Nanobody mutations against a DUF4259 domain-containing protein

The target is a DUF4259 domain-containing protein from Planctomycetes bacterium Pan216: MGTWGVENFENDDALDWVLDLEKAKDESVLVEAFDQFEKGDEEDPAGAGDCALAAAEVVAALKGNPPEDCPEEVSTWIKGRPAPPTAIVEQARRVTQQILEKSETRDLWAESEYFDAWQKTIGDLLQRLE

The starting nanobody, numbered sequentially along its chain: QVQLVESGGGLVQAGGSLRLSCAASGIISRIYKMGWYRQAPGKERELVAGIYRRSGRTYYADSVKGRFTISRDNAKNTVYLQMNSLKPEDTAVYYCAAAERGPLGKEYWGQGTQVTVSS

Co-folded model of the target and the binder:
Amino acid sequence: MGTWGVENFENDDALDWVLDLEKAKDESVLVEAFDQFEKGDEEDPAGAGDCALAAAEVVAALKGNPPEDCPEEVSTWIKGRPAPPTAIVEQARRVTQQILEKSETRDLWAESEYFDAWQKTIGDLLQRLE
Amino acid sequence: QVQLVESGGGLVQAGGSLRLSCAASGIISRIYKMGWYRQAPGKERELVAGIYRRSGRTYYADSVKGRFTISRDNAKNTVYLQMNSLKPEDTAVYYCAAAERGPLGKEYWGQGTQVTVSS
């Protein structure tokens, strides 16, 4: 099973993306995830959503507001890095809001009994991105 | 629904090579990885190799690293398993598998293709 919880790092798409984060020298890896979601990924829209949510969590963590169970690899990457530029925070909020309102990621969760819990997870992320 | 069709199995001498193919069809939009498993008589089914759809990242069982290579052709929704330096212990039915993402994600299996490696 590639998804084991409602938190944004509790799936295989997010953890695979973290391997790319670990190699990244700067925040361009975050913007790339947001851009790929925004342009529409016809082949893999839910995967793009999962990666964009992981990138948004990294933005929140860079602002000083990490998720409770932040992966060690993410915490290591963030150490010593500056707060994210305002434009990146705004993009993360916009993408996160869009995923919550209308996305393939949302549709997959909406089919399950975990939808309300997932919506709360995304709402919490939006607050941590303020 | 997703259908997986394997091909390429057969009988080969130890040290030889085979290439397996698995074509996926149907509603594949939720598939996030594909891979190969094998089952020898009297043994449990085990992972051989897998590939992530989005990243293309591959992973292998220790017993086949350096000898087997998984690859994909995105245009054909097909994955391949190149098996080199085959050993008798590689003898098994090889199954293609695909996994859906999401909290209710399903797994799909091909019918299997026999690989027999003679001494």

All structures and binding changes here are computed predictions, not measurements.

The first mutant is S55Y, at a CDR2 serine that hydrogen-bonds to target D16. Think of it as a large downgrade to predicted binding. The tyrosine only grazes target D16, D20 and C51, so in this setting the ring seems a poor trade for the hydrogen bond.

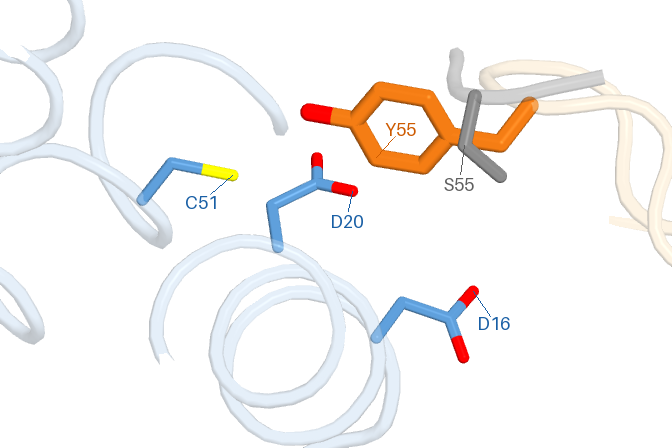
S55Y beside target D16, D20 and C51, with the old side chain gray, the new one orange and target residues blue. Only one of the repeated predictions is pictured each time, with dashes for its possible hydrogen bonds; only those that persist from model to model count as bonds in the text.

R57I/P103W replaces a CDR2 arginine salt-bridged to target D16 and D20 and a CDR3 proline resting on target W109 and S112. Modelled binding drops sharply, and no reliable pose emerges. Isoleucine cannot bond to the aspartates and tryptophan may crowd the proline's site, but their effects cannot be separated.

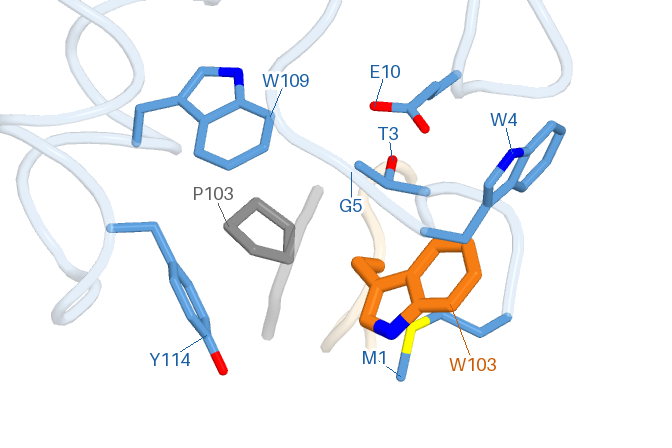
P103W, overlaid on the earlier design's pose, near target W4, W109 and Y114.

Y52F/R57H changes two CDR2 residues: Y52 lies against target D16, while R57, besides its salt bridges, sits near the like-charged target K23. The predicted effect is favorable, and this becomes the working design. F52 packs against both D12 and D16 of the target, and H57 hydrogen-bonds to D16 and D20. Broader packing or reduced repulsion from K23 could explain the gain.

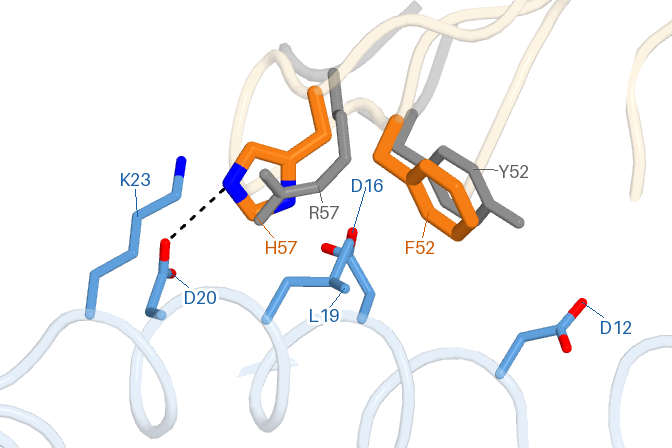
Y52F/R57H with target D12, D16, L19, D20 and K23.

Y32T shrinks a CDR1 tyrosine that touches target G2 and hydrogen-bonds to target D12. With it, predicted binding improves, and the mutation is kept. Threonine retains the D12 bond, while binder K33 now packs against D12 and binder E100 pairs backbone to backbone with G2. The smaller polar side chain probably lets its neighbors settle closer.

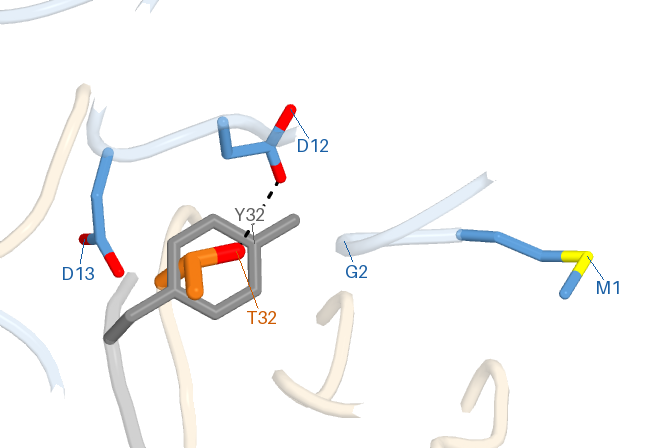
Y32T with target M1, G2, D12 and D13.

P103K puts lysine in place of the proline, which now contacts target L108, W109 and S112. Engagement will likely be badly impaired, and the model finds no convincing pose. A long, charged side chain probably suits this largely nonpolar patch less than a compact ring that also stiffens the loop.

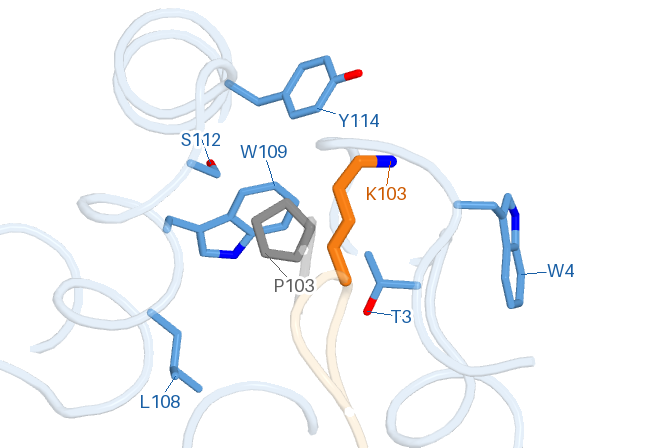
P103K near target L108, W109, S112 and Y114.

S29A/L104I alters a CDR1 serine that skims target D44 and a CDR3 leucine lying on target E111 and S112. The mutant is predicted to perform worse than the working design. A29 makes no lasting contact and I104 reaches only E111, so lost packing may contribute.

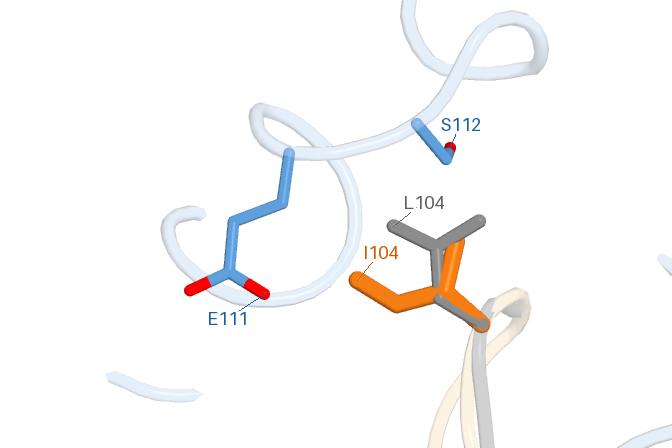
L104I with target E111 and S112.

R101K/P103F changes the same proline and the CDR3 arginine that forms salt bridges with target D13, D44 and D50 and packs against A46 and L108. This is a major downgrade to modelled binding. K101 keeps only the D13 and D44 bridges, F103 reaches toward target T3, W4 and G5, and binder T32 switches from target D12 to D13. The ring's new contacts apparently cannot offset these disruptions.

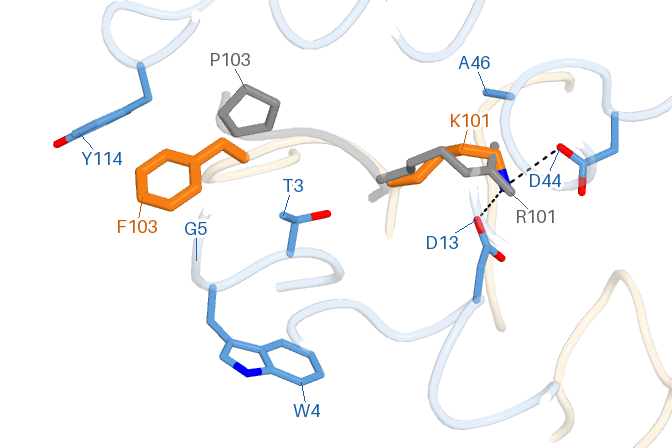
R101K/P103F with target T3, W4, D13, D44 and Y114.

T32N/E107S replaces the threonine bonded to target D12 and a CDR3 glutamate bonded to the backbone of target M1. Computed binding falls. N32 bonds to target D13 instead, S107 has no stable contact, and binder E100 loses its pairing with target G2. A looser hold on D12 and the target's N-terminus is a plausible cause.

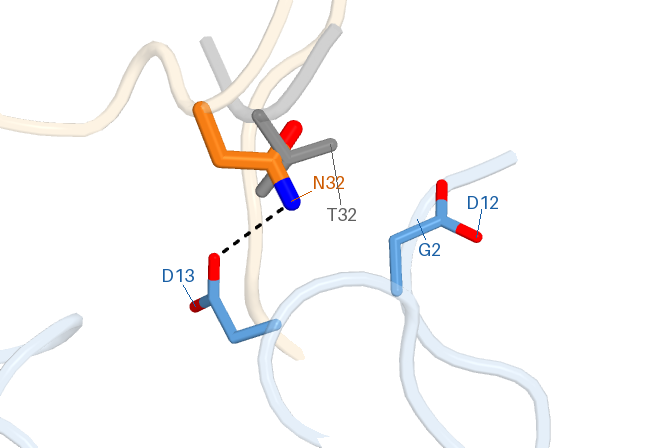
T32N with target G2, D12 and D13.

S29R/R30P/R101M changes S29 near target D44, the CDR1 arginine that touches target L108 and pairs with E111, and the arginine among the target's three aspartates. The predicted effect is strongly detrimental, leaving no dependable pose. Methionine cannot form salt bridges and proline may distort CDR1, though no single mutation can be blamed.

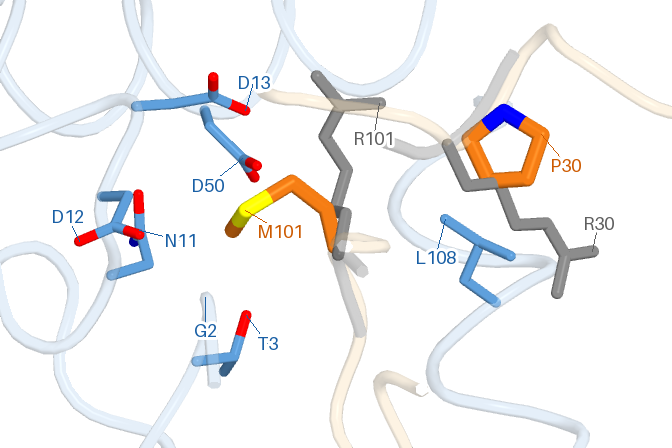
R30P/R101M near target D12, D13, D50 and L108.

R54Y/R101N/P103A removes two arginines salt-bridged to target D44, along with the proline on target W109. Predicted binding weakens greatly, and the nanobody cannot be placed with confidence. Losing two positive charges against an acidic surface is a likely factor, and alanine offers less packing than proline.

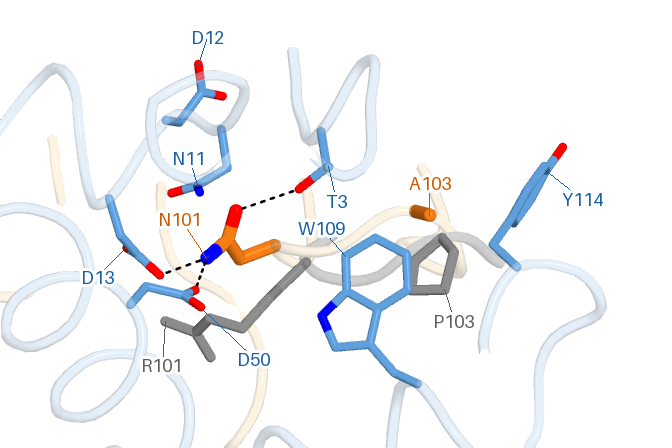
R101N/P103A near target D13, D50, W109 and Y114.

S55Y/L104Y puts tyrosines in place of the serine bonded to target D16 and the leucine on target E111 and S112. Engagement will likely be preserved, and the working design is unchanged. Y55 now packs against target D16, W17, D20 and C51, while Y104 contacts S112 and Y114 and bonds to the E113 backbone. The contrast with S55Y alone could reflect either L104Y or the mutations kept since then.

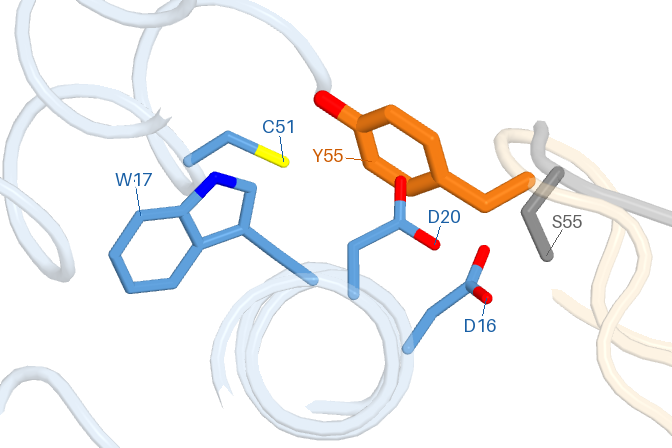
S55Y with target D16, W17, D20 and C51.

T32L/F52I changes two residues that contact target D12, the threonine through a hydrogen bond. The mutant does worse than the working design in the model. L32 touches target G2, D12 and D13 without that bond, I52 reaches only D16, and binder E100 again lets go of G2. D12 seems to favor a polar partner with a ring alongside.

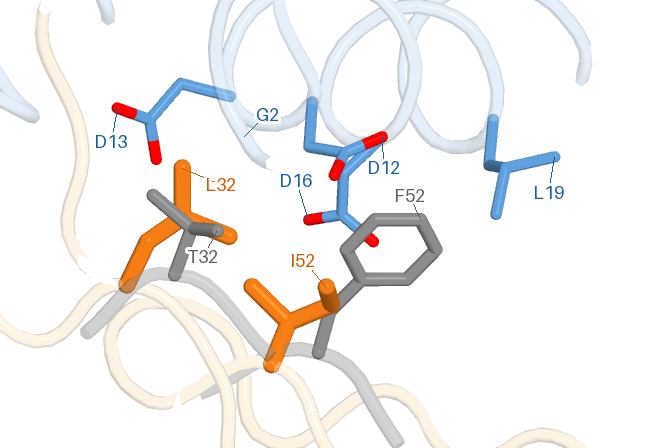
T32L/F52I with target G2, D12, D13 and D16.

R54K/R101K/G105R swaps both arginines at target D44 for lysine and enlarges a CDR3 glycine that brushes target M1. Expect a large downgrade to binding, with no trustworthy pose. Charge alone may not replace arginine's several hydrogen-bond donors, or the loop may have no room at 105.

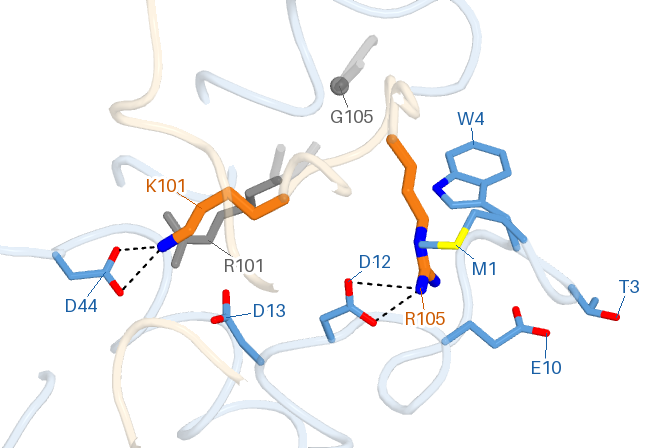
R101K/G105R near target M1, E10, D13 and D44.

R30H/K33R/A99Q changes the arginine at target L108 and E111, a CDR1 lysine salt-bridged to target D12, and a CDR3 alanine touching target M1. Binding rises, per the model, and all three join the working design. H30 packs against target L108 and bonds to E104, R33 keeps the D12 bridge, and Q99 adds a bond to the M1 backbone. The new hydrogen bonds may help, though no mutation is tested alone.

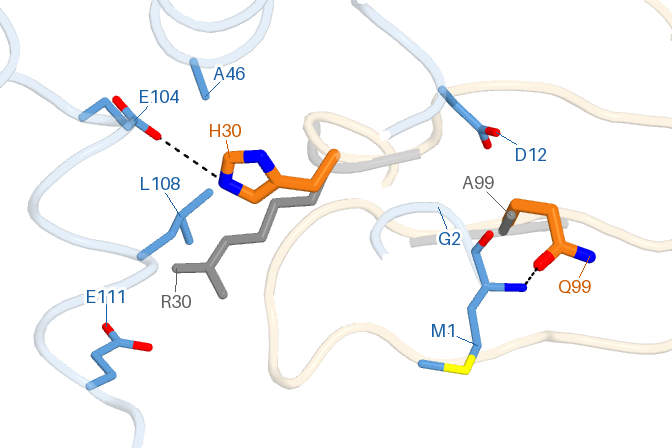
R30H/A99Q with target M1, E104, L108 and E111.

R54N/Q99P/G102P replaces R54, by now salt-bridged to target D16 and D20, and two CDR3 residues bonded to target M1 and T3. The effect on computed binding is severely detrimental. N54 bonds only to target D44. The prolines still touch the target, but the bonds to M1 and T3 vanish, as does binder E100's to G2. Proline lacks a backbone NH and restricts the loop, which may compound the lost salt bridges.

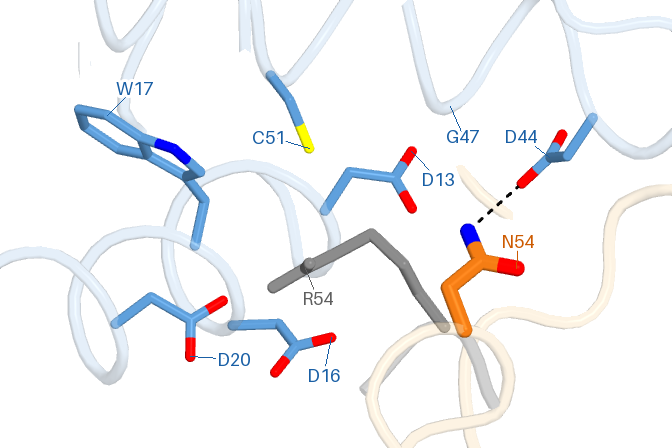
R54N with target D16, D20, D44 and C51.

L104P replaces the leucine on target E111 and S112. Predicted binding weakens. P104 makes no consistent contact, the backbone bond to target T3 shifts from binder G102 to R101, and the E100 bond to target G2 disappears. Proline probably both gives up packing and reshapes CDR3.

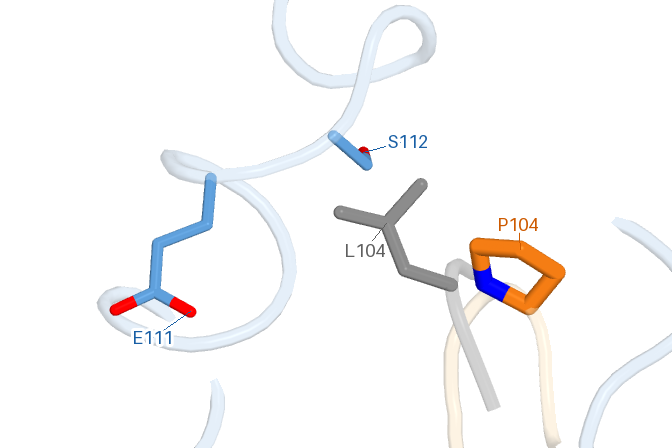
L104P with target E111 and S112.

The best design carries R30H/Y32T/K33R/Y52F/R57H/A99Q and is predicted to bind far better than the start, with a confidently modelled interface: QVQLVESGGGLVQAGGSLRLSCAASGIISHITRMGWYRQAPGKERELVAGIFRRSGHTYYADSVKGRFTISRDNAKNTVYLQMNSLKPEDTAVYYCAAQERGPLGKEYWGQGTQVTVSS

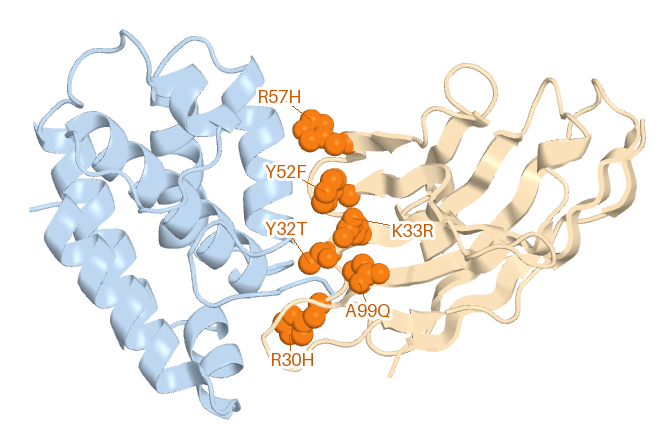
The final complex, with the target pale blue, the binder pale orange and side chains that differ from the start as orange spheres.

The predictions favor a binder that meets this target's aspartates with positive charges and hydrogen-bond donors. Arginine at 101 serves target D13 and D44, and arginine at 54 serves D16 and D20, supported by S55 and H57. Target D12 is best met by a small hydroxyl side chain at 32, a basic one at 33 and an aromatic ring at 52. Binder Q99, E100 and G102 hold the target's first three residues through hydrogen bonds, while H30, P103 and L104 cover its surface from E104 to S112.

The predictions argue against replacing R54 or R101, even with lysine, although those changes always come with others. They also disfavor replacing P103, adding prolines to CDR3, and putting side chains at 32 that give up the bond to target D12. Tyrosine at 55 is tolerated in only one of two settings and brings no predicted gain.